The site on this target, an IS110 family transposase from Corynebacterium, posed a problem of polar chemistry. Much of it was loop, presenting acidic side chains, hydroxyls and exposed backbone, with basic residues and a few hydrophobic ones on the neighbouring helices and strands. Any polar group that a binder covered would lose its water and need a new partner.

Target sequence: MAYDFVIGMDVGKYFHHACVLDPQGRQVLSKRINQHEGSLRKIFGKFLTSDAEVLVVVDQPNNIGRLTVTVAQAIGADVRYLPGL

Starting antibody Fv: VH: EVQLVESGGGVVQPGRSLRLSCAASGFTFSKYAMHWVRQAPGKGLEWVAVIRKDGTRKYYADSVKGRFTISRDNSKSTLYLQMNNLRAEDTAVYYCARNLPGRPRRGRPAEDGLDYWGQGTLVTVSS VL: QSVLTQPPSVSAAPGQKVTISCSGSSSNFANYVVSWYQQLPGTAPKLLIYDNNKRPSGIPDRFSGSKSGTSATLGITGLQTGDEADYYCGTYDYEELAYVFGGGTKLTVL

In silico complex, binder last:
Amino acid sequence: MAYDFVIGMDVGKYFHHACVLDPQGRQVLSKRINQHEGSLRKIFGKFLTSDAEVLVVVDQPNNIGRLTVTVAQAIGADVRYLPGL
Amino acid sequence: EVQLVESGGGVVQPGRSLRLSCAASGFTFSKYAMHWVRQAPGKGLEWVAVIRKDGTRKYYADSVKGRFTISRDNSKSTLYLQMNNLRAEDTAVYYCARNLPGRPRRGRPAEDGLDYWGQGTLVTVSS
Amino acid sequence: QSVLTQPPSVSAAPGQKVTISCSGSSSNFANYVVSWYQQLPGTAPKLLIYDNNKRPSGIPDRFSGSKSGTSATLGITGLQTGDEADYYCGTYDYEELAYVFGGGTKLTVL
Repeated sequence: MAYDFVIGMDVGKYFHHACVLDPQGRQVLSKRINQHEGSLRKIFGKFLTSDAEVLVVVDQPNNIGRLTVTVAQAIGADVRYLPGL
Repeated sequence: EVQLVESGGGVVQPGRSLRLSCAASGFTFSKYAMHWVRQAPGKGLEWVAVIRKDGTRKYYADSVKGRFTISRDNSKSTLYLQMNNLRAEDTAVYYCARNLPGRPRRGRPAEDGLDYWGQGTLVTVSS
Repeated sequence: QSVLTQPPSVSAAPGQKVTISCSGSSSNFANYVVSWYQQLPGTAPKLLIYDNNKRPSGIPDRFSGSKSGTSATLGITGLQTGDEADYYCGTYDYEELAYVFGGGTKLTVL
């Protein structure tokens, strides 16, 4: 499945780092986001349109990443986690 | 030039089915999400459904969920609406509409909107 | 569920200015982008404004859009009799995964 935006989330206890890539792999946003539902909805919402296919990739989907996964799913993004290397 | 041409409308009895088609030309159909929007006589616009570019994601208005199916054939540049168990309140002109592509934008919401519309096809559900 | 509320009608004389409001009921409306559509009598709708305030090619600059908090506004200056139409706001509600139109505003040019 092709995506218009891929949002890489480096999740943390108090804040996250979000990196958003376009279909060519170019970075269109890099931002620190607080561990807060409203802040997550705001940043994800910038890329959610009636047209766009969005993938959110988290480095930790459970525990400290649970809020991020829950918010992304609730607003219609696909979610994948990046397995440990 | 972008063109969208709807067809398949007509008069049907309640409980029956119809399939609408929308023929697209003048753009690369497979790169655009597509919508159906309807307008009952003398009423406003009511969004019906959207289908994303690859045809796997589909969303519907609550009023048609479970009865209508949006689909697309990208090889034929054609959008479809299968309407089952039609009711009197489904009487409307049905438009197909193209979604403006969301563009990558630093720090700003992606663009959105229905930038081209067909002229519509009339569906009348009457006993 | 999002509701977009517009006045049912507005009117003004040729050459004057009119504004049409669109109020969103969703707490997330501030984060949505708004489009405006013009529907001339007997025709299909046409995109007039997108991304809150941008005009597609071919739309004259006397049509403008703005958005603030829970409200969006379409402005039309230099009114012409040919502007007599229905105007709809629209937005994608990503909470409900649905596109939504306002109820429409009928513009009469006196």

Residues are numbered sequentially along each chain. No experiment stands behind these structures or outcomes; all are predictions.

The starting design gripped the target's T49–E53 stretch mainly through its heavy chain, while the light chain reached toward the helix bearing target R41 and G45. Each mutant was built on, and compared with, the best design up to that point, called the template.

## Mutant 1: heavy R52->L and T56->I

Heavy R52, in CDR-H2, hydrogen-bonded to the backbone of target T49, S50 and A52 and formed a salt bridge with target E53; heavy T56 only grazed target M1. Evaluated together, R52->L and T56->I gave a far looser predicted binder than the template. No reliable bound structure emerged. Leucine cannot replace arginine's hydrogen bonds, a plausible cause, although the edits were not separated.

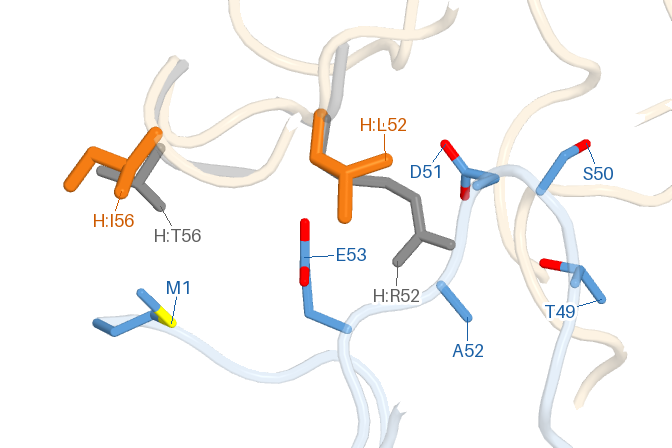
Heavy R52->L and T56->I are laid onto the earlier design's pose near target M1 and T49–E53, with old side chains gray, new ones orange and target residues blue. Each close-up shows one of several predicted models, with close polar atoms joined by dashes; the text goes by what most predictions agree on, which may be fewer bonds.

## Mutant 2: heavy N99->L

Heavy N99, in CDR-H3, hydrogen-bonded to target S50 and lay against target D51. The short version for N99->L: likely much worse binding. The model could not place this mutant with confidence. Leucine is similar in size, which suggested that the position needed the amide's polarity.

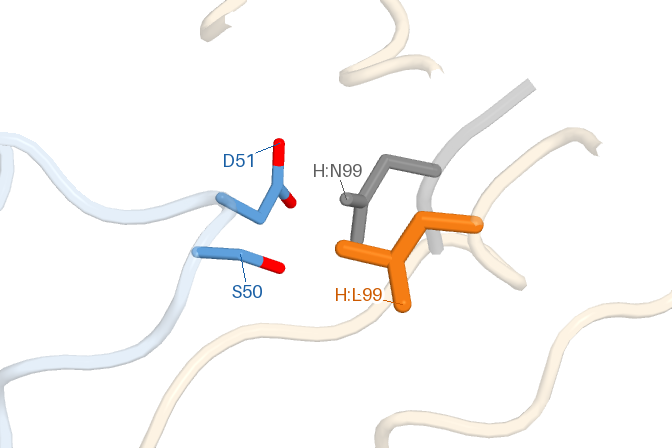
Heavy N99->L is shown with target S50 and D51.

## Mutant 3: heavy R57->F

Heavy R57, in CDR-H2, formed a salt bridge with target D78. Engineered into the template, R57->F greatly loosened predicted binding. The binding mode became uncertain, probably because a phenyl ring offered the carboxylate neither charge nor hydrogen bonds.

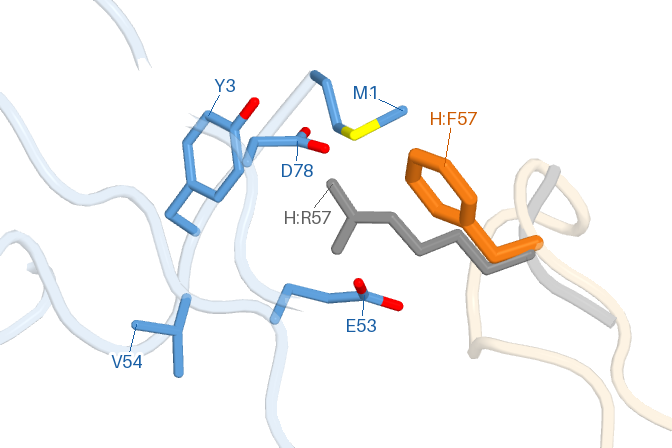
Heavy R57->F is laid onto the earlier design's pose near target E53, V54 and D78.

## Mutant 4: heavy P104->H and light Y92->L

Heavy P104, in CDR-H3, rested on target F5, and light Y92, in CDR-L3, covered target T49 and S50. The predicted outcome for engagement of the target was a large loss. No dependable pose was found. Losing either the proline's rigidity or the tyrosine's broad side chain could have been responsible.

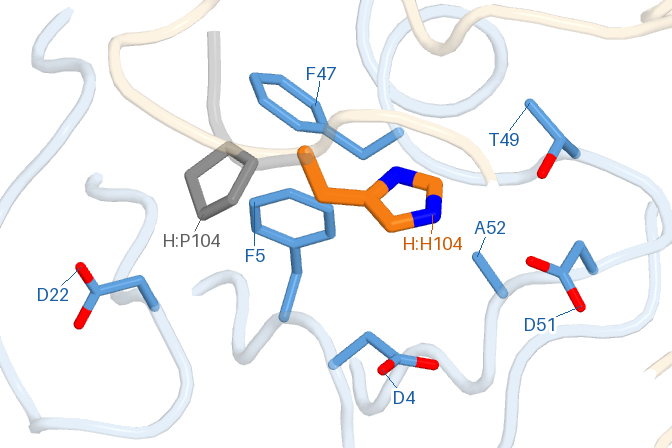
Heavy P104->H is shown near target F5, D22 and F47.

## Mutant 5: heavy D54->Y and light E95->N

Heavy D54, in CDR-H2, sat close to the like charge of target E53, while light E95, in CDR-L3, formed a salt bridge with target R41. The double mutant showed greatly improved predicted binding and became the template.

Heavy Y54 lay against target M1, A2 and E53 and hydrogen-bonded to the A2 backbone, and light N95 held target R41 through a hydrogen bond. Heavy R57 gained contacts with target G76 and A77, while light Y94 left target L48 and I75. Trading repulsion for packing was an appealing explanation, but neither edit was tested alone.

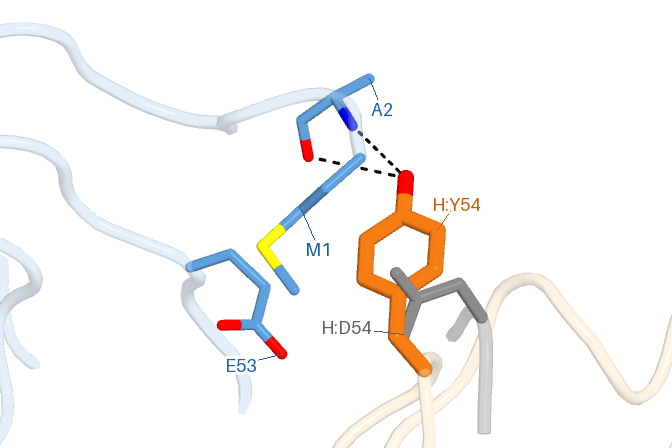
Heavy D54->Y is shown with target M1, A2 and E53.

## Mutant 6: heavy R52->K

In the new template, heavy R52 hydrogen-bonded to the backbone of target T49, S50, A52 and G76. With R52->K, the result was a tighter predicted binder, and the edit was carried forward. Lysine kept the bonds to target T49 and A52 and still lay against target D51 and E53. Since bonds were lost, the contacts did not explain the gain; perhaps a slimmer cation fitted the loop more easily.

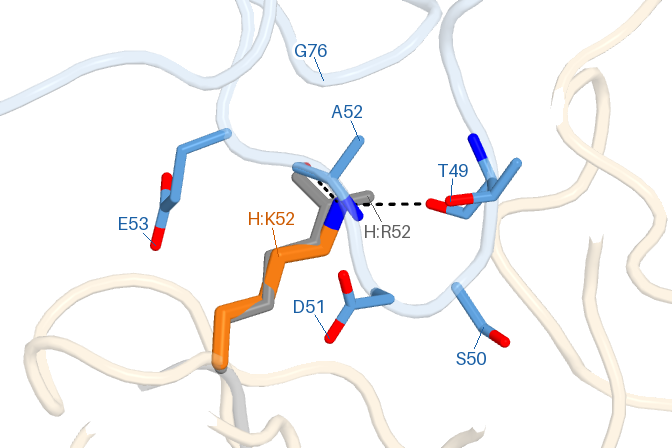
Heavy R52->K is shown with target T49–E53 and G76.

## Mutant 7: heavy E111->S

Heavy E111, in CDR-H3, only brushed target T49. In short, E111->S meant much worse predicted binding. Serine stayed just as peripheral, while light Y32 gained contact with target T49 and light Y94 with target R41. Nothing in these contacts accounted for the loss.

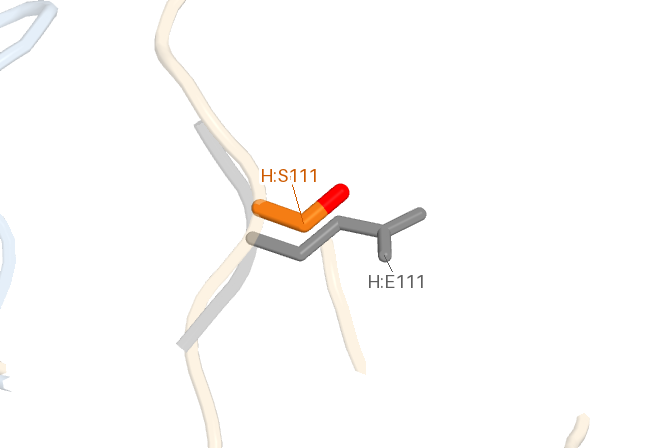
Heavy E111->S is shown with no target residue close enough to draw.

## Mutant 8: heavy G102->R and R106->I

In CDR-H3, heavy G102 hydrogen-bonded through its backbone to target D51, and heavy R106 had no stable contact. Introduced together, these edits sharply weakened predicted binding.

Heavy R102 met target F5 and T49, and heavy I106 reached target V28, but the backbone bond to target D51 vanished. Heavy A110 also left target F5, and heavy R57 left target G76 and A77. A bulky replacement for glycine may have displaced the loop, though either edit could have contributed.

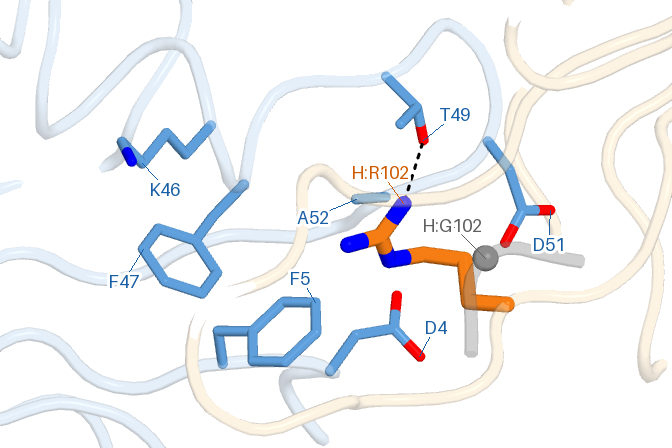
Heavy G102->R is shown near target F5, T49 and D51.

## Mutant 9: heavy G107->S and light Y94->F

Heavy G107, in CDR-H3, skimmed target V28 and K46, while light Y94, in CDR-L3, rested on target G45. For predicted engagement, the pair brought a large loss.

Light F94 kept its contact, and heavy S107 remained marginal. Elsewhere, heavy K52 and K53 gained contacts, but hydrogen bonds from heavy A33 to target D51 and heavy Y54 to target A2 disappeared. This suggested a shift in seating that could not be assigned to either edit.

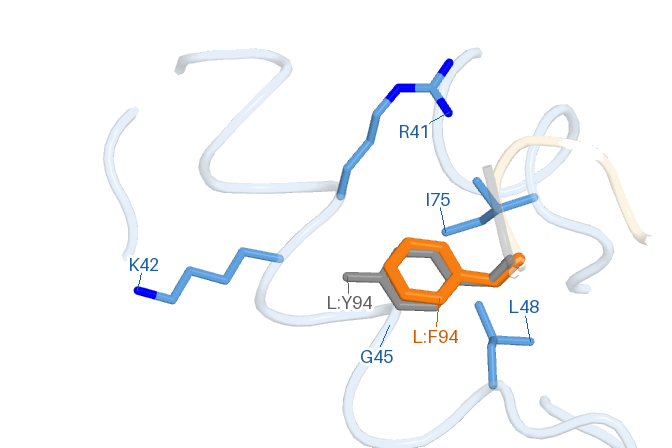
Light Y94->F is shown near target R41, G45 and L48.

## Mutant 10: heavy Y32->F and K52->R

Heavy Y32, in CDR-H1, scarcely met target D51, while heavy K52 bonded to the backbone of target T49 and A52. This mutant showed reduced predicted binding. Heavy F32 stayed marginal, heavy R52 regained the backbone bond to target S50, and heavy K53 formed a salt bridge with target D51. The decline agreed with mutant 6's preference for lysine, although Y32->F may have shared in it.

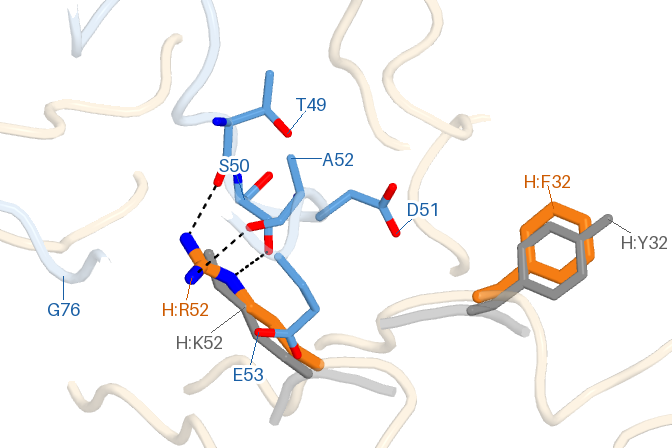
Heavy K52->R and Y32->F are shown with target T49–E53 and G76.

## Mutant 11: light Y99->W

Light Y99, in CDR-L3, fell just short of firm contact with target S50. The Y99->W edit yielded a tighter predicted binder, which became the template. Tryptophan settled against target S50, while light Y92 lost contact with target L48. The larger ring probably filled space beside the loop that tyrosine had left open.

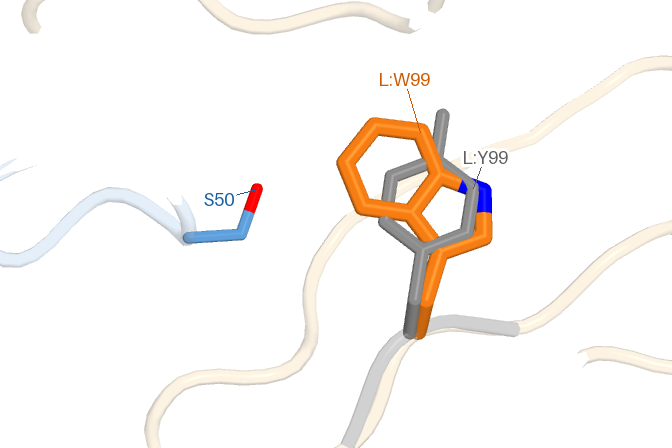
Light Y99->W is shown with target S50.

## Mutant 12: heavy T56->I and P109->S

Heavy T56 and the CDR-H3 residue P109 made only glancing contact with target M1 and K46, respectively. The short version for this pair: likely no change in binding, so the template stayed. Heavy I56 remained peripheral, heavy S109 leaned on target K46, and heavy G107 gained a backbone bond to target V28. Tolerance of T56->I here pointed to R52->L as the likelier problem in mutant 1.

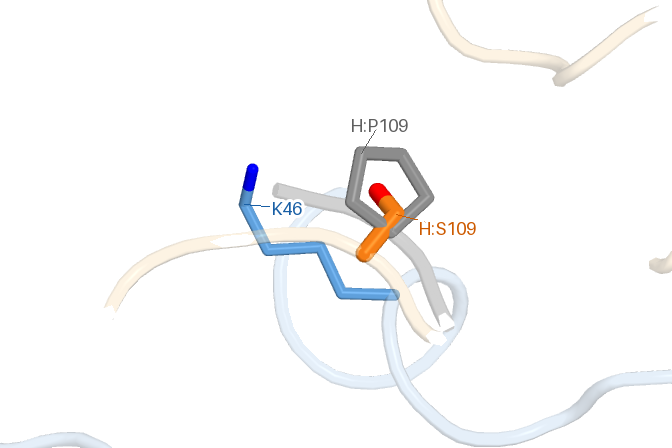
Heavy P109->S is shown with target K46.

## Mutant 13: heavy P109->S and E111->S

Heavy P109 and E111 lay at the fringe, beside target K46 and T49, respectively. Built into the template, these edits roughly preserved predicted binding and were not retained. Heavy S109 met target K46, heavy S111 stayed marginal, and heavy G107 bonded to target V28 as heavy P104 left it. The penalty seen in mutant 7 thus appeared to depend on context, whether P109->S or the intervening light Y99->W.

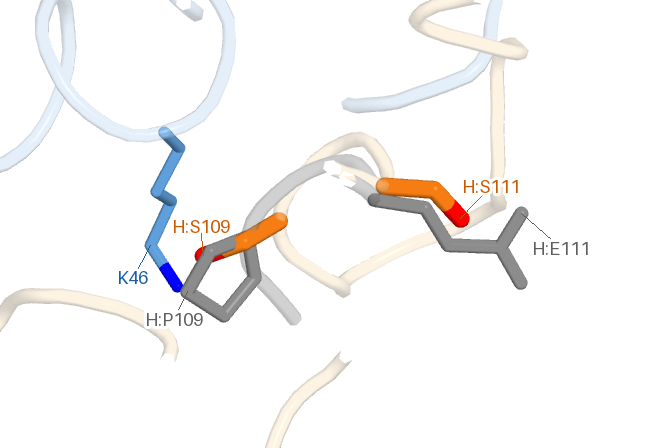
Heavy P109->S and E111->S are shown with target K46.

## Mutant 14: heavy P109->S

Here heavy P109, barely within reach of target K46, was edited alone. The outcome for predicted engagement was essentially no change, and the template kept proline. Serine again rested against target K46, a contact that seemingly added little.

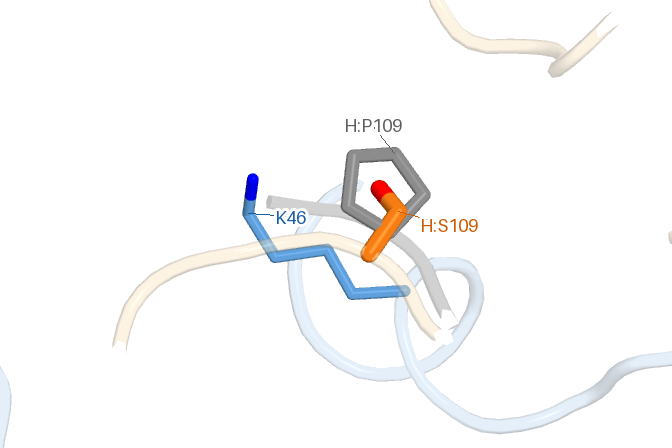
The single edit heavy P109->S is shown with target K46.

## Mutant 15: heavy T56->R and R103->T

Heavy T56 brushed target M1, and heavy R103, in CDR-H3, grazed target F5. The mutant showed about unchanged predicted binding and was not adopted. Heavy R56 lay along target M1 and formed salt bridges with target E53 and D78, while heavy T103 made no lasting contact. The bridges may have barely repaid their cost in desolvation, or R103->T may have offset them.

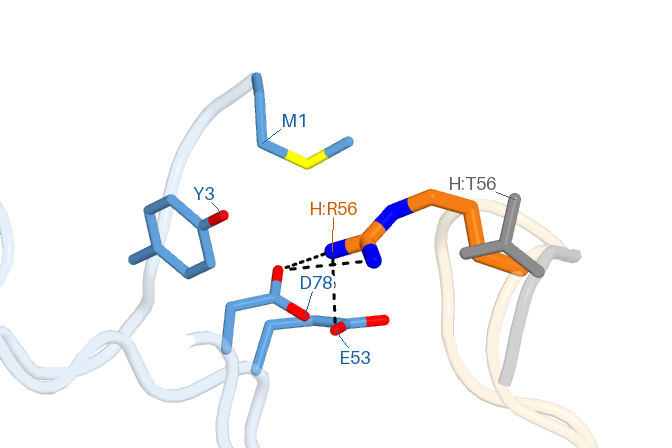
Heavy T56->R is shown with target M1, E53 and D78.

## Mutant 16: heavy N99->D

Heavy N99 still hydrogen-bonded to target S50 and lay against target D51. With N99->D, the design was a looser predicted binder than the template. Aspartate kept those contacts and added a bond to the target D51 backbone, but brought like charges together, and heavy K52 lost contact with target D51. Taken with mutant 2, this suggested a need for a polar but uncharged side chain.

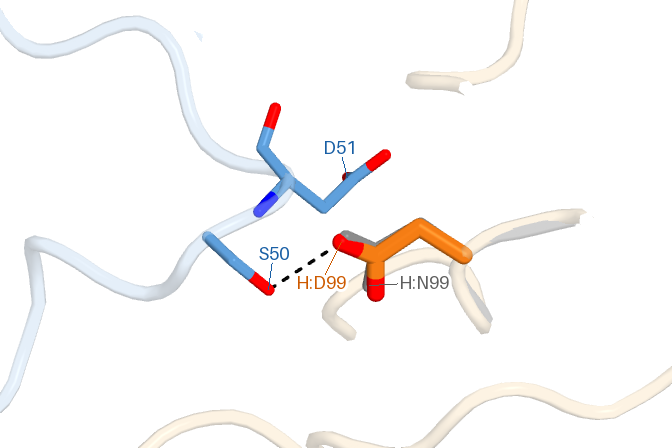
Heavy N99->D is shown with target S50 and D51.

## Mutant 17: light Y92->F

Light Y92 lay across target T49 and S50. The verdict on Y92->F: likely much worse binding. Phenylalanine kept both contacts and added target L48, while heavy P109 met target K46 and heavy P104 left target V28. The hydroxyl appeared to matter, as mutant 4 also allowed, but it had shown no hydrogen bond to the target, so the reason remained unclear.

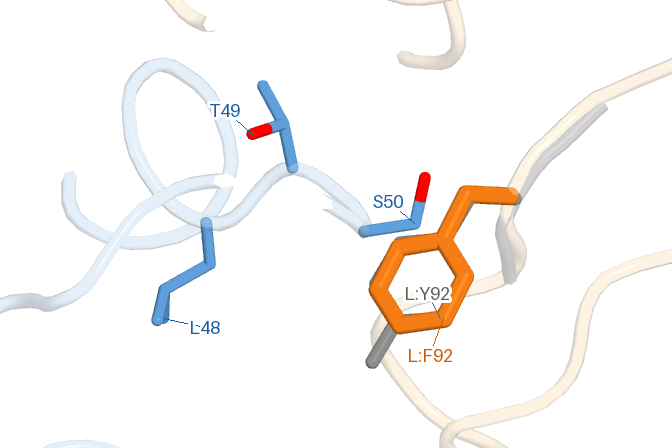
Light Y92->F is shown with target L48, T49 and S50.

## The resulting design

The best design was mutant 11, carrying heavy R52->K and D54->Y with light E95->N and Y99->W. Its interface was confidently modelled, and it was predicted to bind far better than the start.

Final sequence: VH: EVQLVESGGGVVQPGRSLRLSCAASGFTFSKYAMHWVRQAPGKGLEWVAVIKKYGTRKYYADSVKGRFTISRDNSKSTLYLQMNNLRAEDTAVYYCARNLPGRPRRGRPAEDGLDYWGQGTLVTVSS VL: QSVLTQPPSVSAAPGQKVTISCSGSSSNFANYVVSWYQQLPGTAPKLLIYDNNKRPSGIPDRFSGSKSGTSATLGITGLQTGDEADYYCGTYDYNELAWVFGGGTKLTVL

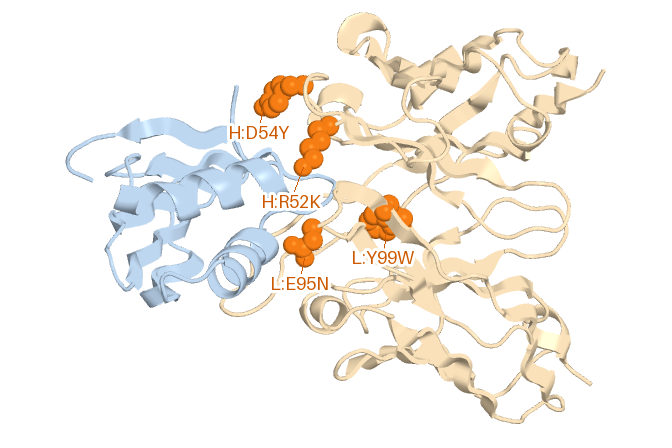
The whole final complex is shown with the target pale blue, the binder pale orange and the side chains that differ from the start as orange spheres.

The predictions favored a polar grip on the target's T49–E53 stretch, framed by aromatic rings. That meant lysine at heavy 52 for the loop backbone, neutral asparagine at heavy 99 for target S50, and arginine at heavy 57 for target D78. Tryptophan at light 99 and tyrosine at light 92 covered the loop. Tyrosine at heavy 54 and asparagine at light 95 were favored as a pair, facing the target's N-terminus and R41. Heavy A33, G102, A110 and D112 supplied further hydrogen bonds, heavy K53 paired with target D4, and heavy P104 rested on target F5, though none of these was edited alone.

The predictions argued against hydrophobic replacements for the polar anchors, an acid at heavy 99 beside target D51, and removal of the light Y92 hydroxyl. Paired edits involving the CDR-H3 glycines also fared poorly, and heavy E111 was dispensable only in one context. Extra contacts from heavy 56 and 109 brought no predicted gain, so the models favored preserving the central hydrogen bonds and close fit over adding contacts at the rim.